Nanobody variants against a MafI family immunity protein

The target is a bacterial MafI family immunity protein.

Target sequence: MEIITKDILARKILDYLHHQLTIEQLVGWAEQAMIDGEYEEDAFDVISDIVARIGLADVRAFGLLWADCEKHLKNLGYEISIESRTGS

Starting nanobody, numbered sequentially rather than by an antibody scheme: QVQLVESGGALVQPGGSLRLSCAASGFTVSSYSMSWYRQAPGKEREWVAAIFKGRAATSYEDSVKGRFTISRDDARNTVYLQMNSLKPEDTAVYYCARRGGVGDNVETYWGQGTQVTVSS

Here is the predicted structure of the unmutated complex.
Amino acid sequence: MEIITKDILARKILDYLHHQLTIEQLVGWAEQAMIDGEYEEDAFDVISDIVARIGLADVRAFGLLWADCEKHLKNLGYEISIESRTGS
Amino acid sequence: QVQLVESGGALVQPGGSLRLSCAASGFTVSSYSMSWYRQAPGKEREWVAAIFKGRAATSYEDSVKGRFTISRDDARNTVYLQMNSLKPEDTAVYYCARRGGVGDNVETYWGQGTQVTVSS
């Protein structure tokens, strides 16, 4: 597994929000990252905390709410804006 | 054979402290991420704390952050949960867990649990 950076983790969360990953796939990725992941040194604490929260068994049962995703992305240095378009 | 045995659960008064132990056999605790979970009567099991393999970074559920400390003693192959400033809401059976596995299924090993009761 490659080194998990803030950008890699943020991408996984964004892919989930855009329906490119299911909750099962996101949780499974986080569980594997907890087992054998290597994390970027400068962001180790924030990345490892978010990975652990996503990889919890009860997230499969209750889901990961939009508010949870927004909080995680903000902690990774991202801001979320919602835009809508007609006919999509 | 992987085995996890929790101990140290007790009845304590609010504001008290307790240290739980999770003795592991059949594997080396420092080679895996280890977690504590808890389950209160009538509720689903919830994650409490994790200690990561390698650097032993730690992570905590928000309601216990600052009060609980997970740690690891590699010489004794044991994981600890130091619980301070205990509240009645912390009353639960506490389980030690090893996170492990490959592929689509992450195999988690559980101990038998140890009862913590916080009551005046």

All structures here are computed, as is every judgment that a mutation strengthens, weakens or preserves binding; none is measured.

The first design puts S59->Y into CDR2 of the starting nanobody, and computed binding goes down. In the parent, meaning the best design so far, S59 hydrogen bonds to D49 on a target helix and rests against it. The variant cannot be placed reliably on the target, so its contacts are unknown, but a bulky ring plausibly suits this spot less well than a small hydroxyl. The serine stays.

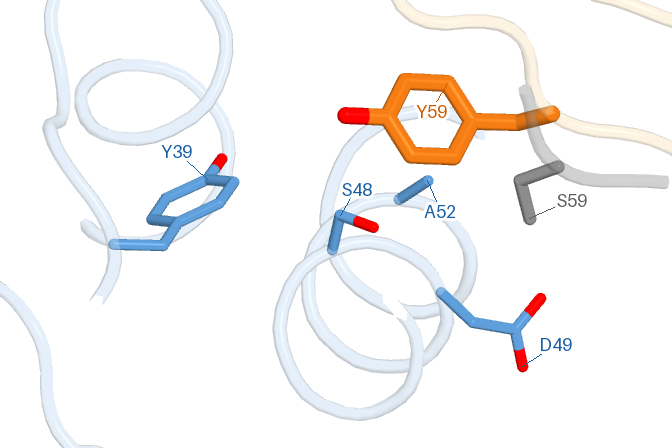
S59->Y near target Y39, S48, D49 and A52, with the old side chain in gray, the new one in orange and target residues in blue. Throughout, dashed lines are the polar contacts of just the one model drawn; the text goes by what most predictions agree on, which may be fewer bonds.

K53->W, also in CDR2, is predicted to diminish binding. The parent's lysine lies along target I35 and D36 and hydrogen bonds to the backbone of I35. No dependable complex emerges with tryptophan. A rigid indole may be unable to copy a flexible chain that offers both a nonpolar stem and a polar tip, and the mutation is dropped.

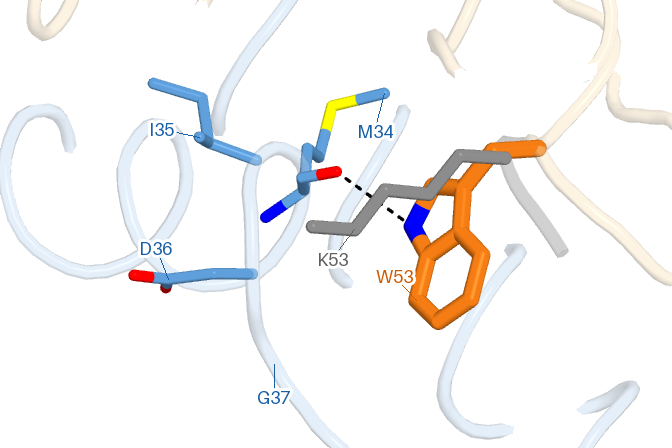
K53->W beside target M34, I35, D36 and G37.

With R55->S in CDR2 and G101->I in CDR3, predicted affinity decreases. The parent's R55 forms a salt bridge with target E41 and leans on F44, while its G101 only grazes target Q32 and I35. Serine has neither the charge nor the reach of arginine, and isoleucine adds bulk near a helix. The variant's placement is uncertain and either mutation could be responsible. Neither is kept.

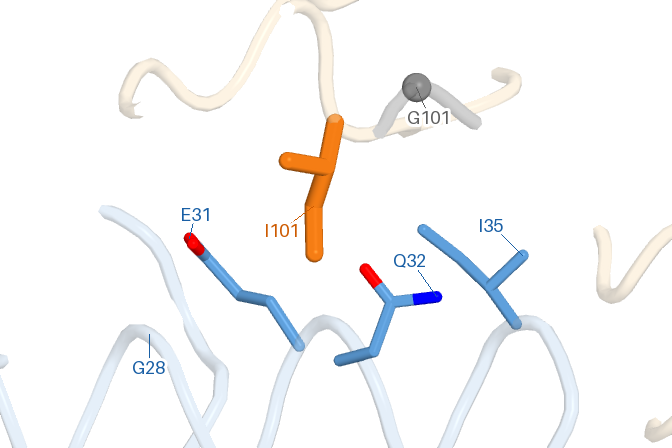
G101->I, with the variant laid onto the parent's pose, near target G28, E31, Q32 and I35.

Pairing R55->Y with the CDR3 mutation G100->K is expected to hurt. Tyrosine cannot preserve the salt bridge to target E41, and lysine puts a long, charged chain where glycine just brushes target I35. The modelled complex is too doubtful to show what either new residue does. The starting sequence remains the parent.

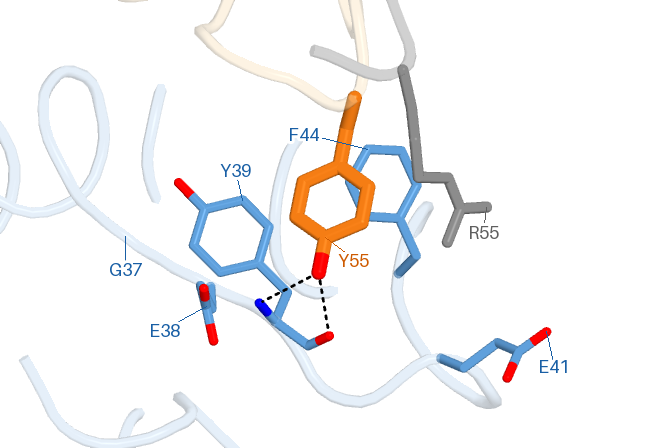
R55->Y among target G37, E38, Y39, E41 and F44.

The next design carries G54->N in CDR2, and computed binding goes up. Glycine makes no consistent contact, whereas asparagine settles against target F44, the ring that binder R55 and A57 already touch. Covering more of this aromatic side chain is a likely source of the gain, which comes even though binder E44 now sits near the similarly charged target D58. This design becomes the parent.

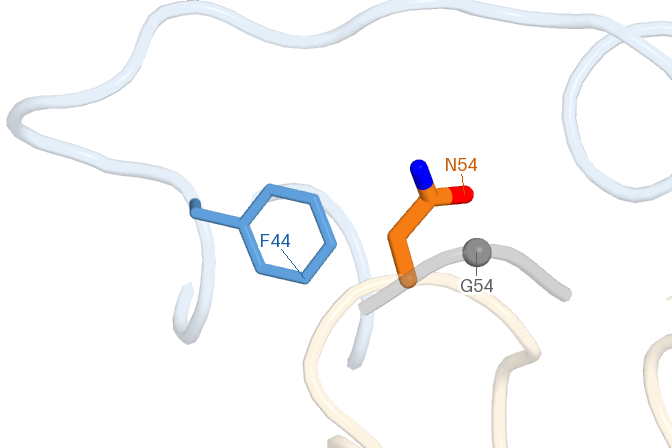
G54->N next to target F44.

A50->V in CDR2 and R99->H in CDR3 are together predicted to boost binding. Alanine scarcely reaches target M34 and L56, while the larger valine makes a hydrophobic contact with L56. Histidine keeps the arginine's contact with L56 but gives up its salt bridge to target E31, so that bridge appears dispensable here. Better filling around L56 may explain the result, although neither mutation is tried alone. Both are carried forward.

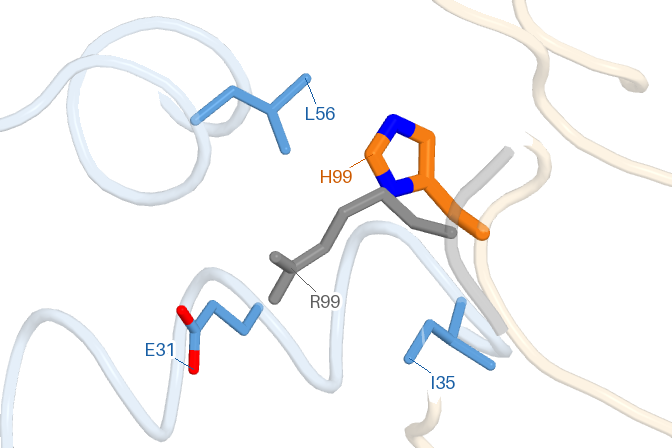
R99->H with target E31, I35 and L56.

When R55->Y is made by itself on this parent, predicted affinity decreases sharply. The arginine pairs with target E41 and lies against F44, and the tyrosine variant finds no well-defined position on the target. An aromatic ring might seem a natural partner for F44, but it apparently cannot replace a side chain that also answers the neighboring negative charge. R55 is retained.

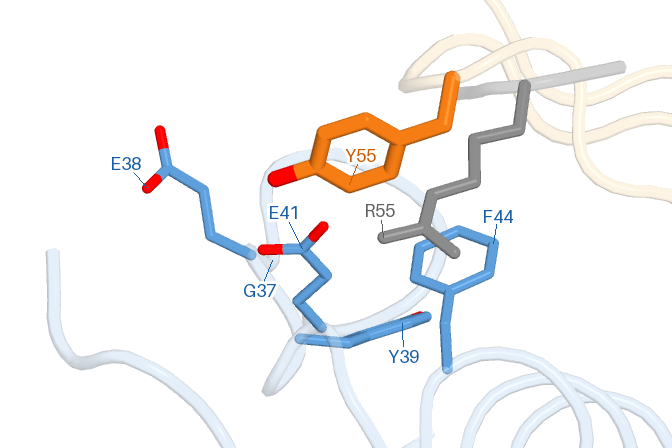
R55->Y facing target G37, E38, Y39, E41 and F44.

S59->D is expected to hurt badly. The parent's serine hydrogen bonds to target D49, and aspartate would replace that hydroxyl with a carboxylate facing another carboxylate. Repulsion and the loss of a hydrogen bond donor are reasonable explanations, though there is no trustworthy structure of the variant to check them against. The parent is unchanged.

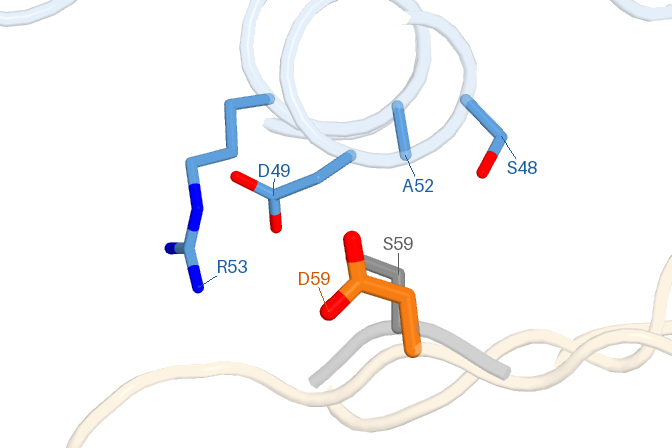
S59->D near target S48, D49, A52 and R53.

With R55->G, computed binding goes far down. Glycine keeps neither the salt bridge to target E41 nor the contact with F44, and binder N54 loses its hold on F44 as well. The damage thus extends beyond the mutated residue, perhaps because a glycine loosens this turn of CDR2. The mutation is discarded.

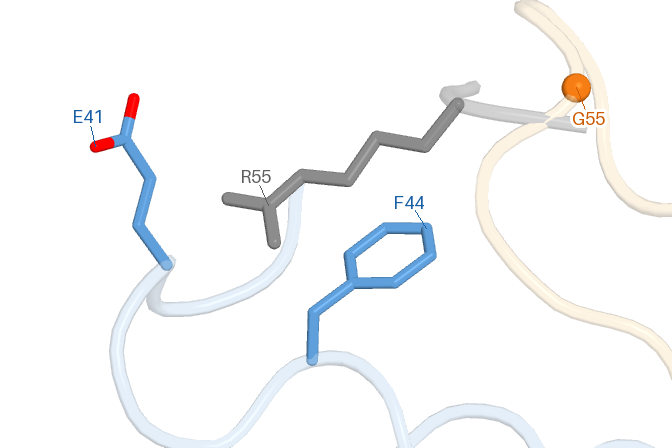
R55->G with target E41 and F44.

In CDR3, D104->G increases predicted affinity. The parent's aspartate sits close to target D36, an unfavorable meeting of negative charges. Glycine removes that charge, and its backbone forms a hydrogen bond with target Q32. Relief of repulsion and a more adaptable backbone may both contribute, which illustrates how deleting a side chain can improve a modelled interface. G104 joins the parent.

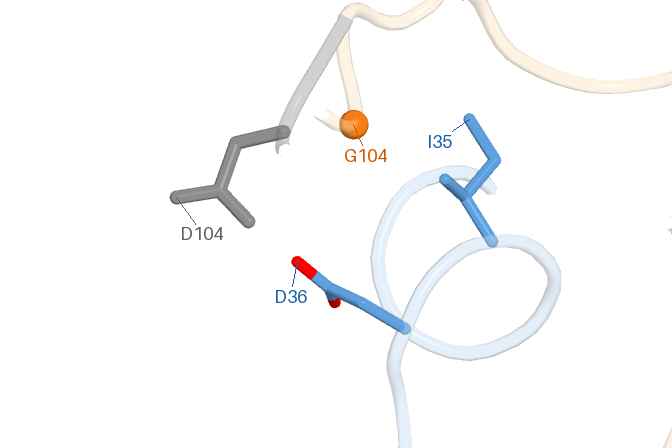
D104->G beside target I35 and D36.

H99->E is predicted to diminish binding greatly. Histidine rests on target L56, and the glutamate variant gives no reliable arrangement of the two proteins. A carboxylate is probably costly to bury against leucine, and it may also be repelled by target E31, the earlier partner of binder R99. Histidine stays.

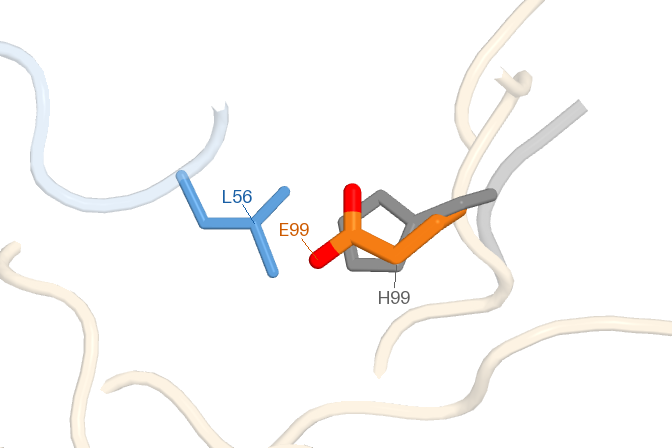
H99->E, with the variant laid onto the parent's pose, next to target L56.

The CDR1 mutation S33->P leaves computed binding about the same. Serine hydrogen bonds to the backbone of target M34, whereas proline makes nonpolar contact with M34 and I35. The added packing seems roughly to pay for the lost bond, suggesting that this position need not be polar. With no clear advantage, proline is not adopted.

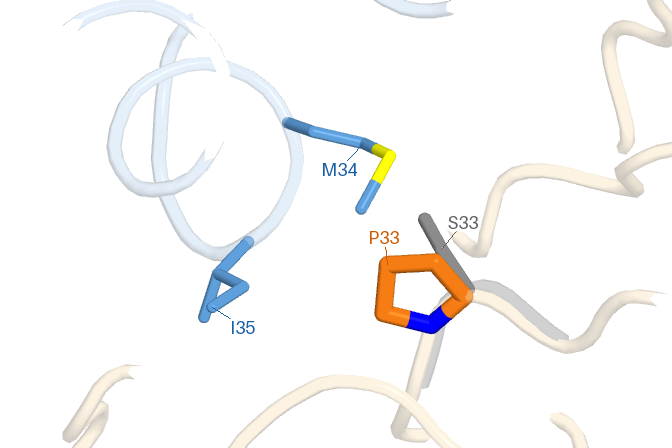
S33->P against target M34 and I35.

After F52->V in CDR2, predicted affinity decreases steeply. The parent's phenylalanine nestles among target M34, Y39, S48 and A52, spanning helical and loop residues. The valine variant cannot be positioned with any certainty. Valine is hydrophobic too, so the likely problem is size and shape: it is too short to fill the space the ring occupies. F52 is kept.

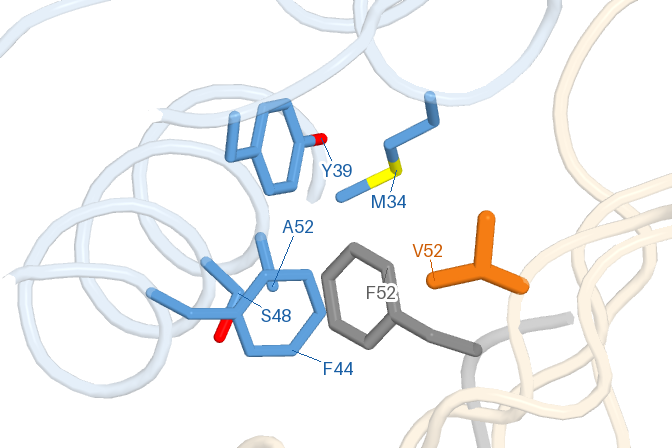
F52->V amid target M34, Y39, F44, S48 and A52.

A design combining R55->W and H99->V sends computed binding far down. Valine touches target M34 as well as L56, but tryptophan makes no lasting contact in place of those with target E41 and F44. Binder S33 and G104 also lose their hydrogen bonds to the target, and binder F52 parts from target Y39. The earlier single mutations make the loss of R55 the main suspect, leaving the effect of V99 unresolved. Neither is carried forward.

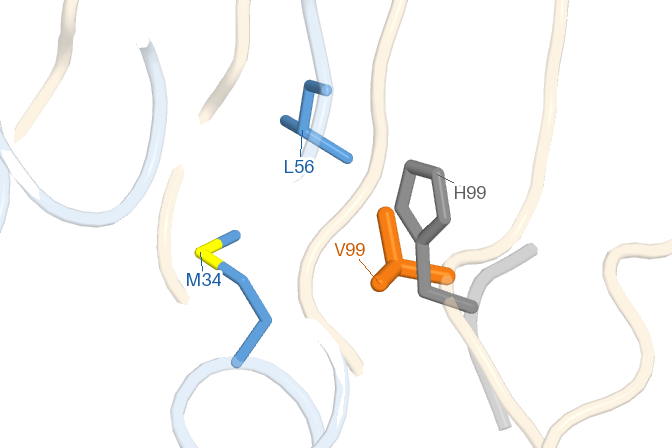
H99->V with target M34 and L56.

S33->V together with N105->S in CDR3 is expected to help. Valine trades the serine's hydrogen bond for nonpolar contact with target M34 and I35, while position 105 goes from skimming I35 to no persistent contact. The nanobody also shifts on the target. Its framework Y37 gains a hydrogen bond to the backbone of target A57, its R45 forms a salt bridge with target D58, and its K53 bonds backbone to backbone with target M34. In exchange, binder W47, V50 and F52 lose contact with target A57, L56 and Y39, respectively. Proline reached the same residues as valine without benefit, so local packing may not be the whole explanation, and the credit cannot be divided. Both mutations enter the parent.

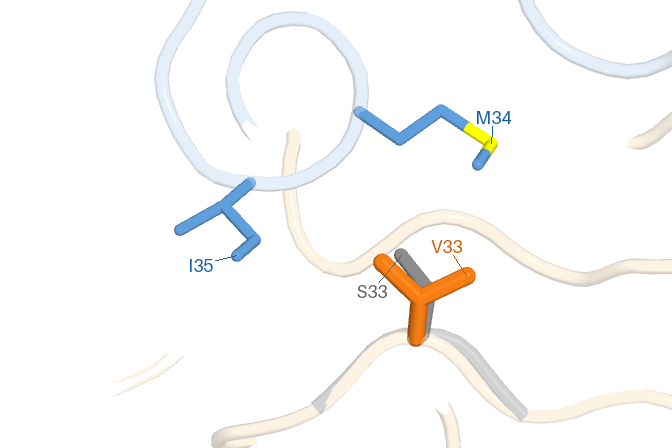
S33->V, with the old binder laid onto the new pose, beside target M34 and I35.

V33->T with R55->G is predicted to diminish binding. Threonine swaps the valine's packing for a hydrogen bond to the backbone of target M34, and glycine loses target E41 and hardly meets F44. The nanobody moves again, giving up the interactions just gained by Y37, R45 and the K53 backbone. Its V50 and F52 return to target L56 and Y39, and its K53 bonds to the backbone of target I35. Because R55->G was harmful alone, the result says little about threonine. The parent stands.

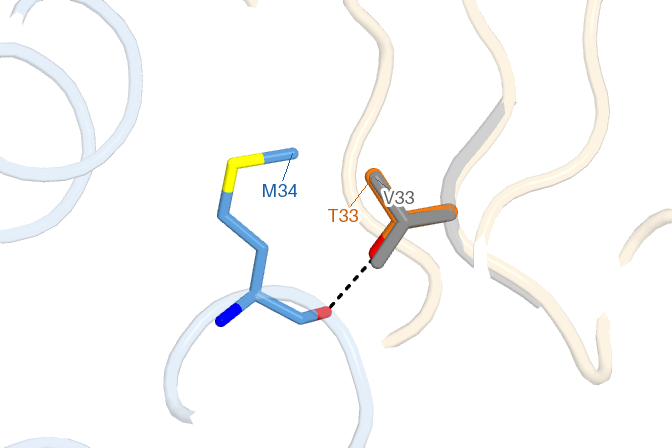
V33->T, with the old binder laid onto the new pose, next to target M34.

With S59->Y and G101->H, predicted affinity decreases by a wide margin. Tyrosine lies against target S48 and D49 and hydrogen bonds to D45 instead of D49. Histidine bonds to target Q32 and D36 and presses on D36, where glycine made only glancing contacts. The pose changes, however. Binder R45 loses target D58, binder Y37 moves its bond from the backbone of target A57 to that of L56, and binder K53 moves from M34 to I35, while V50 regains target L56. The larger side chains may win their local contacts at the expense of the overall fit. Neither is kept.

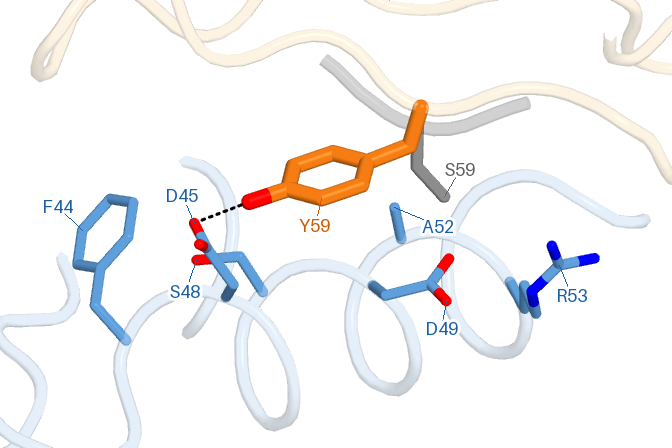
S59->Y near target F44, D45, S48, D49, A52 and R53.

The best design overall carries S33->V, A50->V, G54->N, R99->H, D104->G and N105->S. Its computed binding is far above that of the start, and its interface is predicted with confidence.

Final sequence: QVQLVESGGALVQPGGSLRLSCAASGFTVSSYVMSWYRQAPGKEREWVAVIFKNRAATSYEDSVKGRFTISRDDARNTVYLQMNSLKPEDTAVYYCARHGGVGGSVETYWGQGTQVTVSS

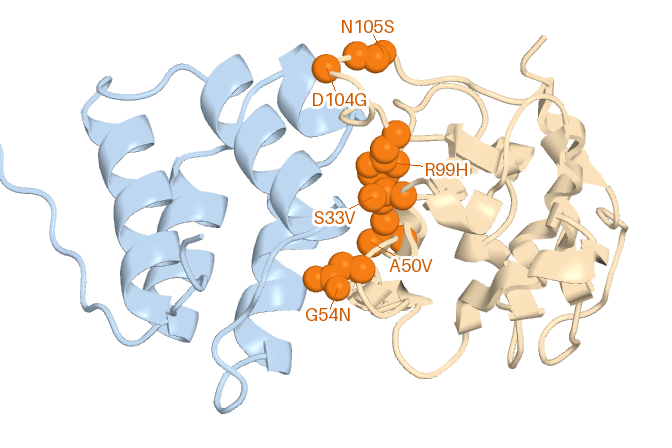
The whole final complex, with the target in pale blue, the binder in pale orange and side chains that differ from the start as orange spheres.

The predictions favor a binder anchored by CDR2. Position 52 wants a large hydrophobic ring, here phenylalanine, against target M34, S48 and A52. Position 55 wants arginine to engage target E41 and F44, and every design that replaces it fares worse. Position 59 favors a small hydroxyl facing target D49. Lysine is preferred to tryptophan at 53, and asparagine to glycine at 54, although in the final model N54 bonds to the backbones of target M34 and G37 rather than resting on F44.

Around that core, the favored combination has valine at 33 against target M34 and I35, histidine at 99, which ends up bonding to the backbone of target G55, and glycine at 104. V33, V50, H99 and S105 all arrive in pairs, so their individual worth is uncertain. The framework also takes part in the modelled interface, though no design varies it: Y37 and R45 meet target D58, W47 covers target R53 and L56, and D62 forms salt bridges with target R53 and K71.

The predictions argue against acidic side chains at 59, 99 and 104, which lie near the target's own D49, E31 and D36. They also discourage shrinking F52 or putting tyrosine at 59. Designs that enlarge G100 or G101 fare worse too, but always alongside a mutation at 55 or 59, so keeping those glycines is the more tentative advice.